The target is an SRPBCC family protein from Actinomycetes.

Target sequence: MNDPVALPGMDPIDRLAVLEAGLPGAAVRQRRIAAPFDAVWRVIADLENTVPRYEPAVARLRIVEERGEFLRLLVEDGSGREDPMDARLRPGWCLMQSAAVVVAFAARPLDGATLLAHLEHRRVRDAAPGGGGPGGGGPPDRDAALAKIDEELRTIERLATGV

Starting minibinder sequence: MSEEVVEVEVEDGDGIKARLLDVFEGPYSDALRDYEFVITYKGKNYIVFAAKTADGEVSAAIDKEPPEEVEKKIKEFVSFVISKIKR

In silico complex, binder last:
């Protein structure tokens, strides 16, 4: 018999900061989106339809197994190469991991809007297909990684607000 | 909610206990694992989120930041507990 947790869970934005501290070189940005939490999170949580819209390296994402909040994904690049990912998805928290990349979203309501944070961390300089990093044509650049994440957050904002 | 609570009790000789509420790990990669605990220490419960990376380093934060001495004890214990969890 499982006892329910007596205390509320940690704020997902604070959880993301723990991941950032443990992943040197991770790129993290956050954005206040003028849309209700449910509207923003519906976009994030619809992984198969949304990930390819903001991540050009991903041609297709499939959920191949779902057990509660645990998901197994297959992420396909433009050449047809598939990479598996482990994911955890719950309201306000999404974490996806492959051998090459960690991708996370954290969100909470903020005065009728949503505070959304996005983390990306690559483990190898040669980006695997389905990775969230800059292309392999130049040296890694933190500013470029942050600019990429800012653009992804703007795309998600457009999807959540309909503009 | 369809969340499942996984409870593992590990007790230190100093009267500190951990309950593992949640873990993220998977068969495709062990580059990152994360853990959510309830730590009971001196009659109080603390929510702790921790992450362990492939190089073995542990980062953690405690919800509602406690006094520094309590924070240090809890973080040391969490690192110990994680070192005892296989995988």
């Amino acid at each position: 018999m499982n006892d329910p947790v007596a205390l509320p869970g940690m704020d997902p934005i604070d959880r993301l900061a723990v991941l950032e501290a443990g992943l040197p070189g991770a790129a993290v940005r956050q954005r206040r989106i003028a849309a209700p939490f449910d509207a923003v999170w519906r976009v994030i949580a619809d992984l198969e339809n949304t990930v390819p819209r903001y991540e050009p390296a991903v041609a297709r994402l499939r959920i191949v197994e779902e057990r509660g909040e645990f998901l197994r994904l297959l992420v396909e690049d433009g050449s047809g190469r598939e990479d598996p990912m482990d994911a955890r998805l719950r309201p306000g928290w999404c974490l996806m991991q492959s051998a090459a990349v960690v991708v996370a979203f954290a969100a909470r309501p903020l005065d009728g809007a949503t505070l959304l944070a996005h983390l990306e961390h690559r483990r190898v300089r040669d980006a695997a297909p389905g990775g969230g990093g800059p292309g392999g044509g130049g040296p890694p650049d933190r500013d470029a990684a942050l600019a990429k994440i800012d653009e992804e957050l703007r795309t998600i904002e457009r999807l959540a607000t309909g503009v | 909610m369809s969340e499942e609570v996984v409870e593992v009790e590990v007790e230190d000789g100093d009267g500190i206990k951990a309950r593992l509420l949640d873990v993220f790990e998977g068969p495709y990669s062990d580059a990152l694992r994360d853990y959510e605990f309830v730590i009971t220490y001196k009659g109080k419960n603390y929510i702790v989120f921790a992450a362990k990376t492939a190089d073995g380093e542990v980062s953690a934060a405690i919800d509602k930041e406690p006094p520094e001495e309590v924070e240090k004890k809890i973080k040391e214990f969490v690192s110990f507990v994680i070192s005892k969890i296989k995988r």

All complexes described here are computer models, and every binding outcome is a prediction drawn from them, not a measurement.

The first variant makes Asp22→Gly + Leu32→Glu in the starting binder, which serves as the template. Asp22 forms salt bridges with target Arg88 and Arg90, while Leu32 lies against target Leu19, Leu95 and Val102. Computed binding goes down sharply, and the model cannot place the binder reliably. A carboxylate on a nonpolar patch and the missing salt bridges could each be responsible.

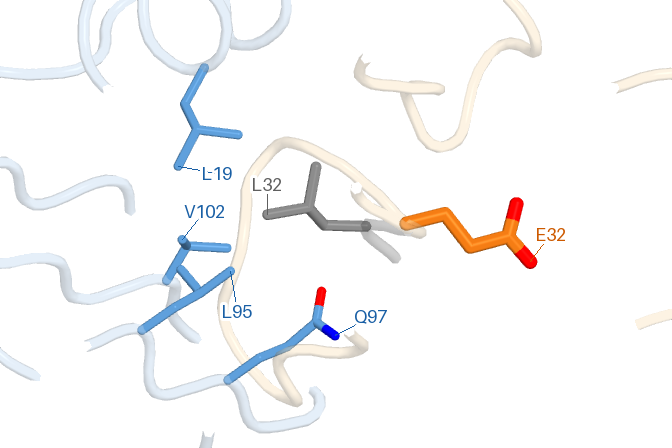
Leu32→Glu laid onto the template's pose near target Leu19, Leu95, Gln97 and Val102, with the old side chain gray, the new one orange and target residues blue. In every panel, a dashed line is a polar contact in that particular model; some don't hold up in repeat predictions, and the text doesn't count them.

In Ala31→Leu + Asp63→Asn, both sites are in loops. Ala31 only grazes target Gln97, and Asp63 rests on target Met10, close to the negative charge of Asp14. Predicted affinity increases, and this variant becomes the template. Leu31 reaches target Ala99, Ala100, Val101, Val102 and Arg123, and its backbone hydrogen-bonds to Gln97. Asn63 hydrogen-bonds to the backbone of target Pro8. Added nonpolar contact and relief of charge repulsion may both contribute.

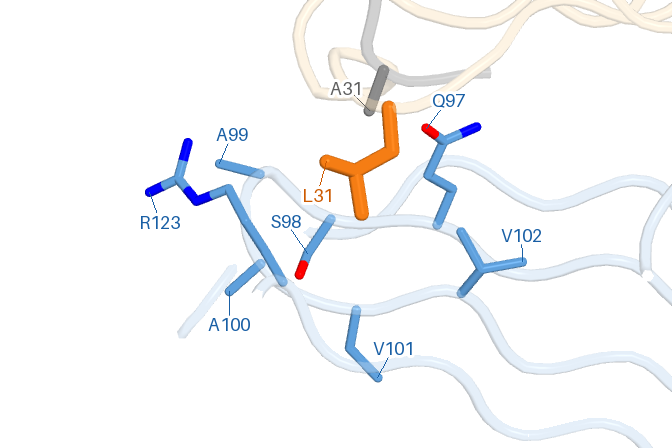
Ala31→Leu beside target Gln97 through Val102 and Arg123.

Tyr28→Ala + Leu32→Thr replaces a loop tyrosine that contacts target Arg72, Pro84, Met85 and Asp86, and a strand leucine that now touches target Leu19, Leu23 and Val102. The pair is strongly disfavored by the calculation, which yields no dependable complex. Threonine is probably too small and polar for the leucine's surroundings, though this variant alone cannot separate that effect from removal of the ring.

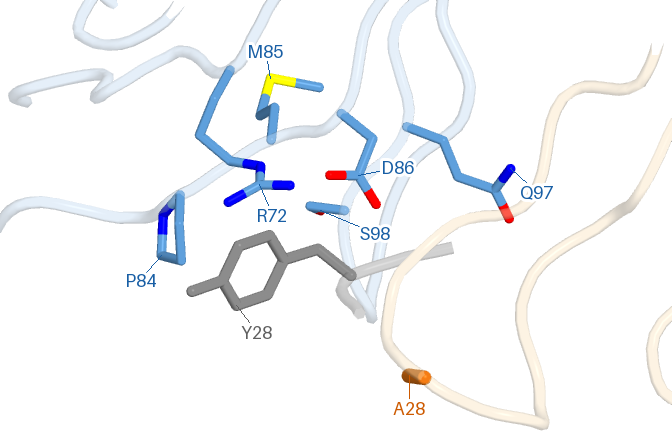
Tyr28→Ala laid onto the template's pose, with target Arg72, Pro84, Met85 and Asp86.

Next comes Leu31→Ile + Ser59→Asp + Asn63→Gln. Leu31 covers the target's Ala99 to Val102 stretch, and Ser59 and Asn63 hydrogen-bond to the target backbone at Val18 and Pro8, respectively. The variant is predicted to bind much worse. Ile31 retains only target Arg123, and both of those hydrogen bonds disappear. Shape and reach seem to matter: isoleucine branches closer to the backbone, glutamine is longer than asparagine, and aspartate lacks serine's hydroxyl donor.

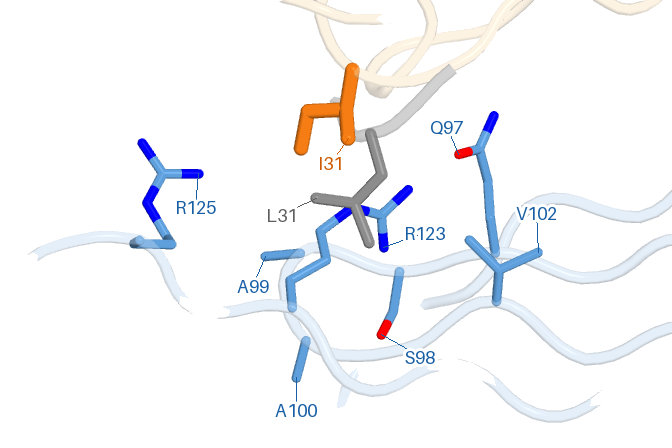
Leu31→Ile with target Gln97 through Ala100, Val102, Arg123 and Arg125.

Thr53→Asp + Ala61→Val alters two strand residues, which touch target Gly22 and Met10, respectively. Predicted affinity decreases steeply. Val61 adds contact with target Val18, but Asp53 hardly reaches Gly22, and binder Ser59 loses its hydrogen bond. A negative charge may sit poorly near the backbone carbonyls at the end of that target helix, although the valine could share the blame.

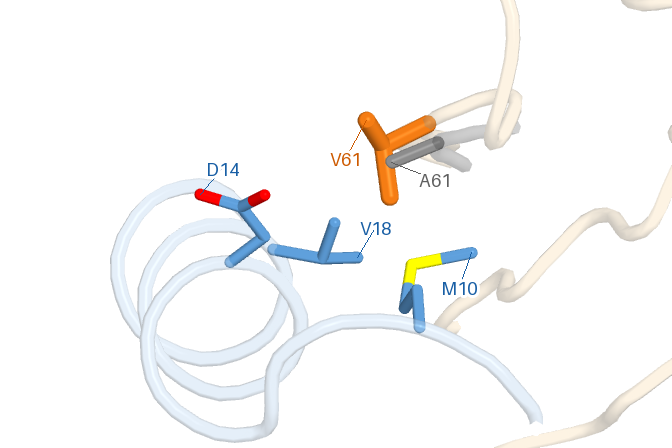
Ala61→Val facing target Met10, Asp14 and Val18.

Another variant combines Ser29→Tyr + Phe49→Trp + Asn63→Val. Ser29 hydrogen-bonds to target Asp86, Phe49 sits among target Met10, Arg15, Val18 and Leu19, and Asn63 bonds to the backbone of target Pro8. The calculation heavily disfavors the combination and finds no convincing placement. Two side-chain hydrogen bonds are likely forfeited, and the larger rings may crowd their sites.

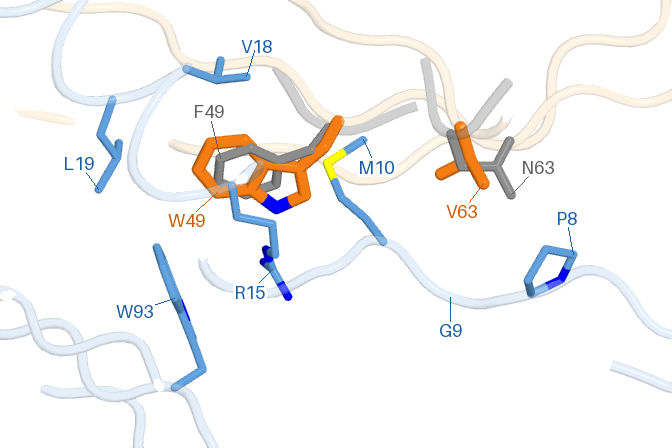
Phe49→Trp and Asn63→Val with target Pro8, Met10, Arg15, Val18, Leu19 and Trp93.

Leu32→Gln + Tyr46→Ile + Ala51→Lys changes the leucine on the target's Leu19, Leu23 and Val102 patch, a tyrosine with no lasting target contact, and an alanine just within reach of target Val18 and Leu19. Computed binding goes far down, leaving the complex poorly defined. A plausible cause is that an amide and a charged amine must shed water to meet a hydrophobic surface.

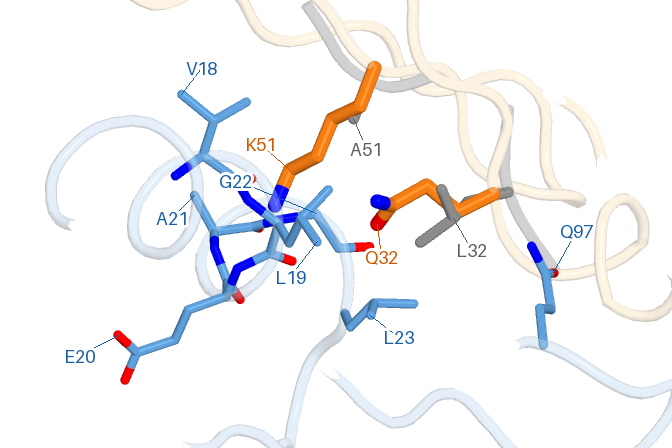
Leu32→Gln and Ala51→Lys laid onto the template's pose, with target Val18 through Leu23 and Gln97.

In Glu25→Ile + Glu36→Trp + Ala51→Leu, the main existing contacts are salt bridges from Glu36 to target Arg15 and Arg90. Glu25 brushes target Phe70, and Ala51 brushes target Val18 and Leu19. This design is predicted to bind far worse. Trp36 meets target Arg15, Val18 and Trp93, and Leu51 meets target Gly22 and Leu23, but the binder shifts and its Ser29 loses its hydrogen bonds to target Asp86. The added bulk apparently displaces the binder without making up for the salt bridges.

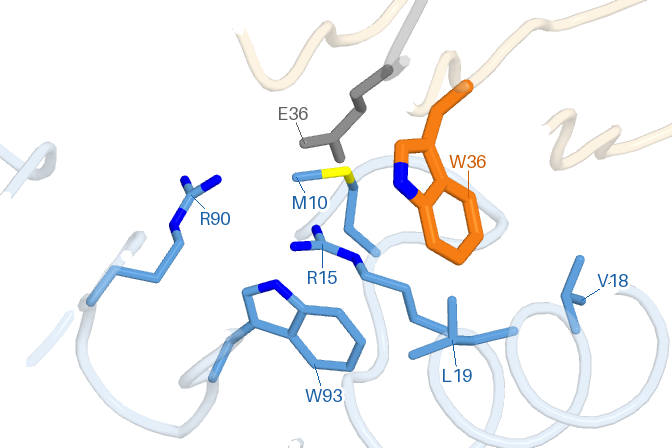
Glu36→Trp among target Met10, Arg15, Val18, Leu19, Arg90 and Trp93.

Glu25→Ser + Leu32→Gln + Thr53→Val involves the light contact with target Phe70, the leucine's nonpolar patch and the contact with target Gly22. A large decrease in predicted affinity follows, with no trustworthy binding arrangement. The glutamine is the leading suspect, since every variant so far with a polar residue at binder position 32 behaves this way.

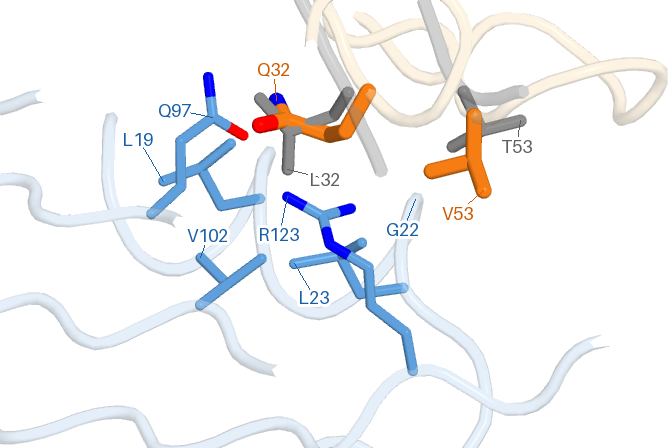
Leu32→Gln and Thr53→Val near target Leu19, Gly22, Leu23, Gln97 and Val102.

With Ser29→Thr + Ala51→Ser + Ala60→Leu, the substitutions fall on the serine bonded to target Asp86 and two strand alanines that skim target Val18. The variant is markedly disfavored by the calculation. Thr29 still touches target Asp86 but no longer hydrogen-bonds to it, and binder Leu31 loses its backbone bond to target Gln97. Ser51 and Leu60 gain nothing. Threonine's extra methyl may distort the binder loop, though its effect is not isolated.

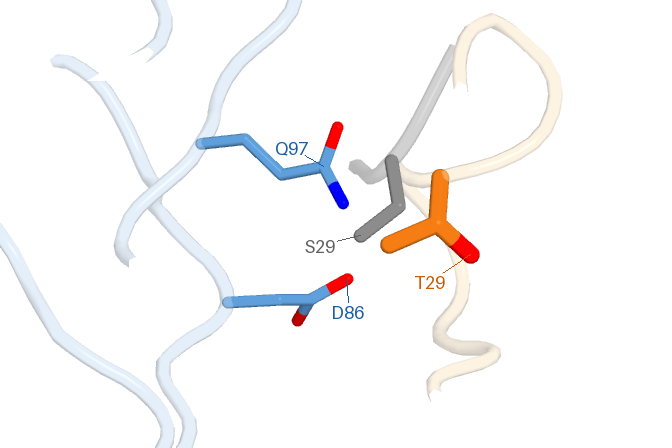
Ser29→Thr beside target Asp86 and Gln97.

Ile47→Val + Ala51→Gly + Asn63→Lys shortens a residue touching target Leu7, removes the methyl near target Val18 and Leu19, and replaces the amide bonded to target Pro8. Computed binding goes down greatly, and the binder's position becomes uncertain. Reduced packing, a strand loosened by glycine and loss of the asparagine's hydrogen bond are all possible causes.

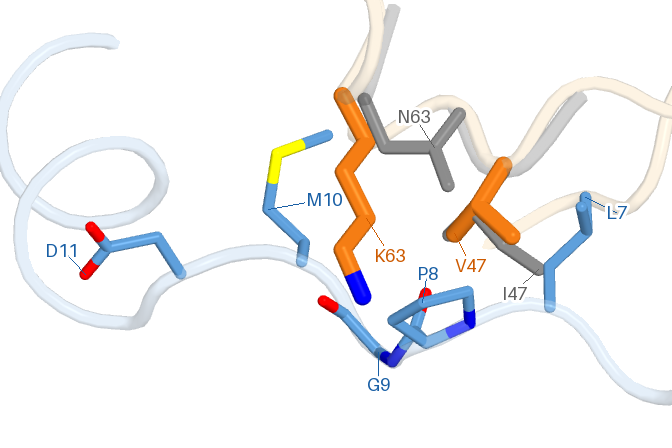
Asn63→Lys and Ile47→Val laid onto the template's pose, along target Leu7 through Asp11.

In Leu31→Lys + Tyr46→Met + Ala50→Glu, only the leucine has extensive contacts, with target Ala99 to Val102 and Arg123. Tyr46 has no steady partner, and Ala50 scarcely reaches target Val18. Predicted affinity decreases severely, and no reliable complex emerges. Lysine would bring a positive charge onto a largely nonpolar site beside an arginine, which may explain part of the loss.

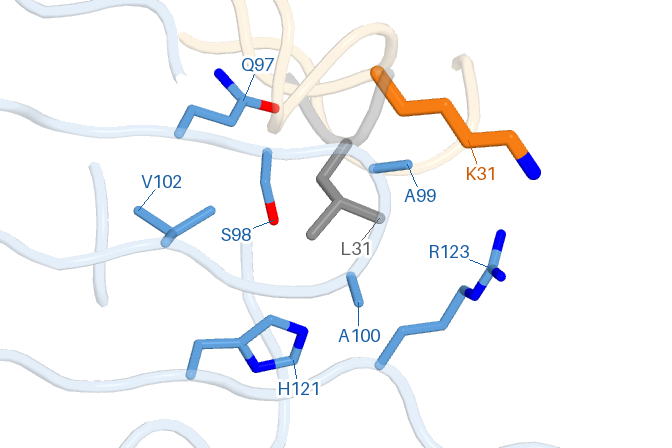
Leu31→Lys laid onto the template's pose, near target Ala99, Ala100, Val102, His121 and Arg123.

Ser59→Thr + Ala61→Met + Ile62→Val falls within a single strand. Ser59 bonds to the backbone of target Val18, Ala61 rests on target Met10, and Ile62 only grazes that methionine. The variant is predicted to bind better and becomes the template. Met61 spans target Met10, Asp14 and Val18, Thr59 trades the hydrogen bond for packing against target Val18 and Ala21, and Val62 stays peripheral. Binder Glu36 and Ile47 also gain contacts with target Met10. Fuller coverage of the target helix and the loop before it is the likely benefit, but no single substitution can be credited.

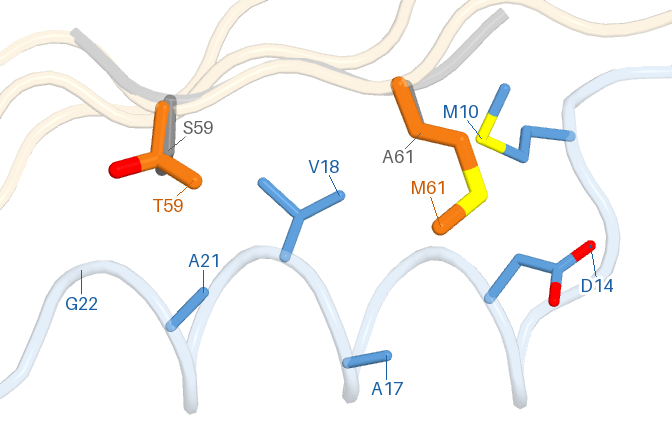
Ala61→Met and Ser59→Thr against target Met10, Asp14, Ala17, Val18, Ala21 and Gly22.

Ser2→Tyr + Gly26→Pro + Thr53→Asn changes a serine without a stable target contact, a loop glycine at the edge of target Asp86, and the threonine on target Gly22. Computed binding is essentially unchanged, so the template stays. Pro26 lies against target Asp86 and Gln97, and Asn53 bonds to the backbone of Gly22. Losses elsewhere, including binder Tyr28's backbone bond to target Asp86, appear to offset these gains.

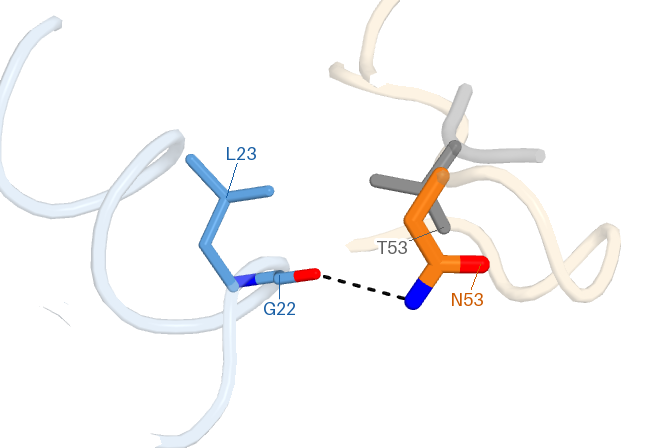
Thr53→Asn next to target Gly22 and Leu23.

Glu25→Val + Ala60→Ser replaces residues in marginal contact with target Phe70 and Val18, respectively. The calculation neither favors nor disfavors the pair, and it is not carried forward. Both new side chains remain marginal, while binder Tyr28 exchanges some contacts for others with target Gln97 and Ser98. The two substituted positions seem to contribute little directly.

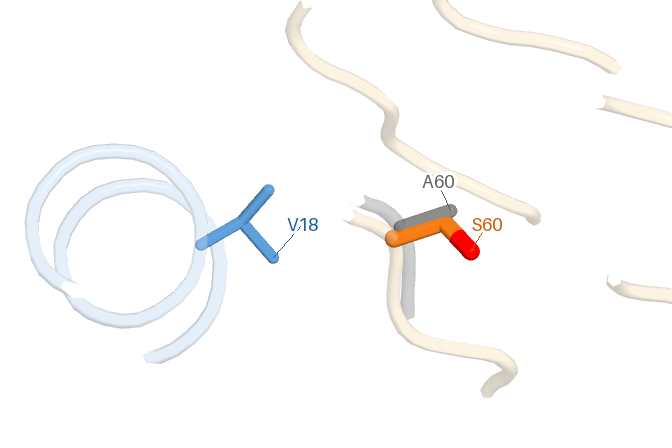
Ala60→Ser beside target Val18.

In Phe24→Leu + Asn45→Phe + Met61→Val, the original phenylalanine lies across target Asp86, Ala87, Leu95 and Gln97. Asn45 has no regular partner, and Met61 covers target Met10, Asp14 and Val18. The result is predicted to bind much worse. Leu24 contacts target Phe70 instead of the ring's partners, Phe45 picks up target Pro4, and Val61 keeps the methionine's neighbors. Losing the ring from the target's sheet is a likely cost, though both variants carrying Val61 fare badly, so it may contribute too.

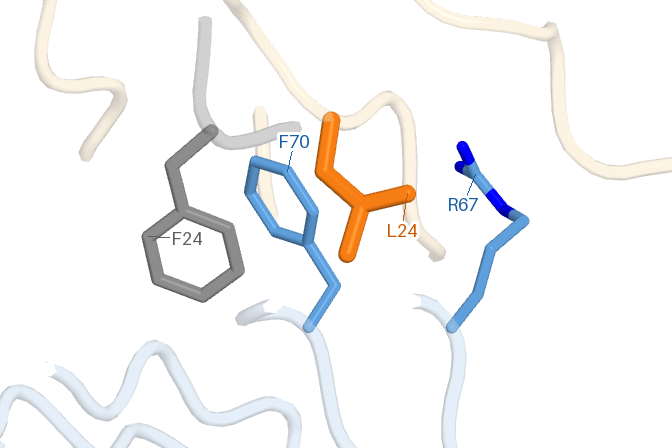
Phe24→Leu with the template laid onto the variant's pose, near target Arg67 and Phe70.

Tyr28→Ala + Leu32→Ile removes the ring beside target Arg72, Pro84, Met85 and Asp86, and reshapes the side chain on target Leu19, Leu23 and Val102. Predicted affinity holds about level, and the template is retained. Ala28 still touches target Pro84 and Met85 and keeps its backbone bond to Asp86, while Ile32 stays on both target leucines. Because the earlier Tyr28→Ala + Leu32→Thr fares so poorly, hydrophobic character at position 32 seems more important than the ring at 28, although the two variants come from different templates.

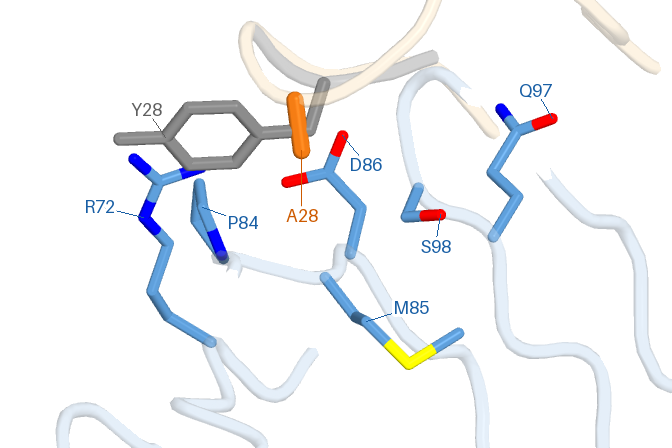
Tyr28→Ala with target Arg72, Pro84, Met85, Asp86, Gln97 and Ser98.

The best design overall carries Ala31→Leu + Ser59→Thr + Ala61→Met + Ile62→Val + Asp63→Asn. It is predicted to bind far better than the starting binder, and its interface is modeled with confidence.

Final sequence: MSEEVVEVEVEDGDGIKARLLDVFEGPYSDLLRDYEFVITYKGKNYIVFAAKTADGEVTAMVNKEPPEEVEKKIKEFVSFVISKIKR

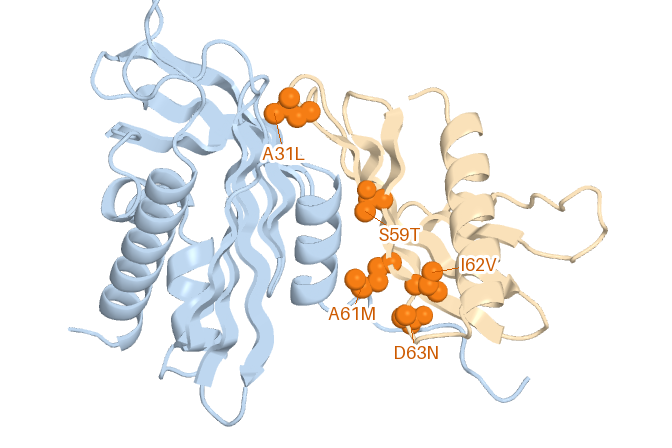
The whole final complex, with the target pale blue, the binder pale orange and side chains that differ from the start as orange spheres.

The predictions favor a binder that covers two adjoining target surfaces with well-fitted nonpolar side chains. On the target's sheet and nearby loop, they favor an aromatic ring at binder position 24 and leucine at 31. Position 32 bridges toward the target helix and suits leucine, with isoleucine tolerated. Around target Met10 and Val18, the preferred binder set is Ile47, Phe49, Thr59 and the long, flexible Met61.

The favored polar contacts are binder Asp22 with target Arg88 and Arg90, binder Glu36 with target Arg15, and a small hydroxyl donor at binder position 29 for target Asp86. Backbone hydrogen bonds tie binder residues 28 to 32 to target Asp86 and Gln97, and neutral asparagine is preferred at binder position 63. Binder positions 25, 26 and 28 allow some variation.

The calculation disfavors variants with polar or charged residues at binder position 32, lysine or isoleucine at 31, aspartate at 53 or 59, larger residues at 29, or tryptophan at 36 or 49, as well as every variant that replaces Ala51. All of these substitutions occur alongside others, so recurring patterns, such as the one at position 32, deserve the most weight.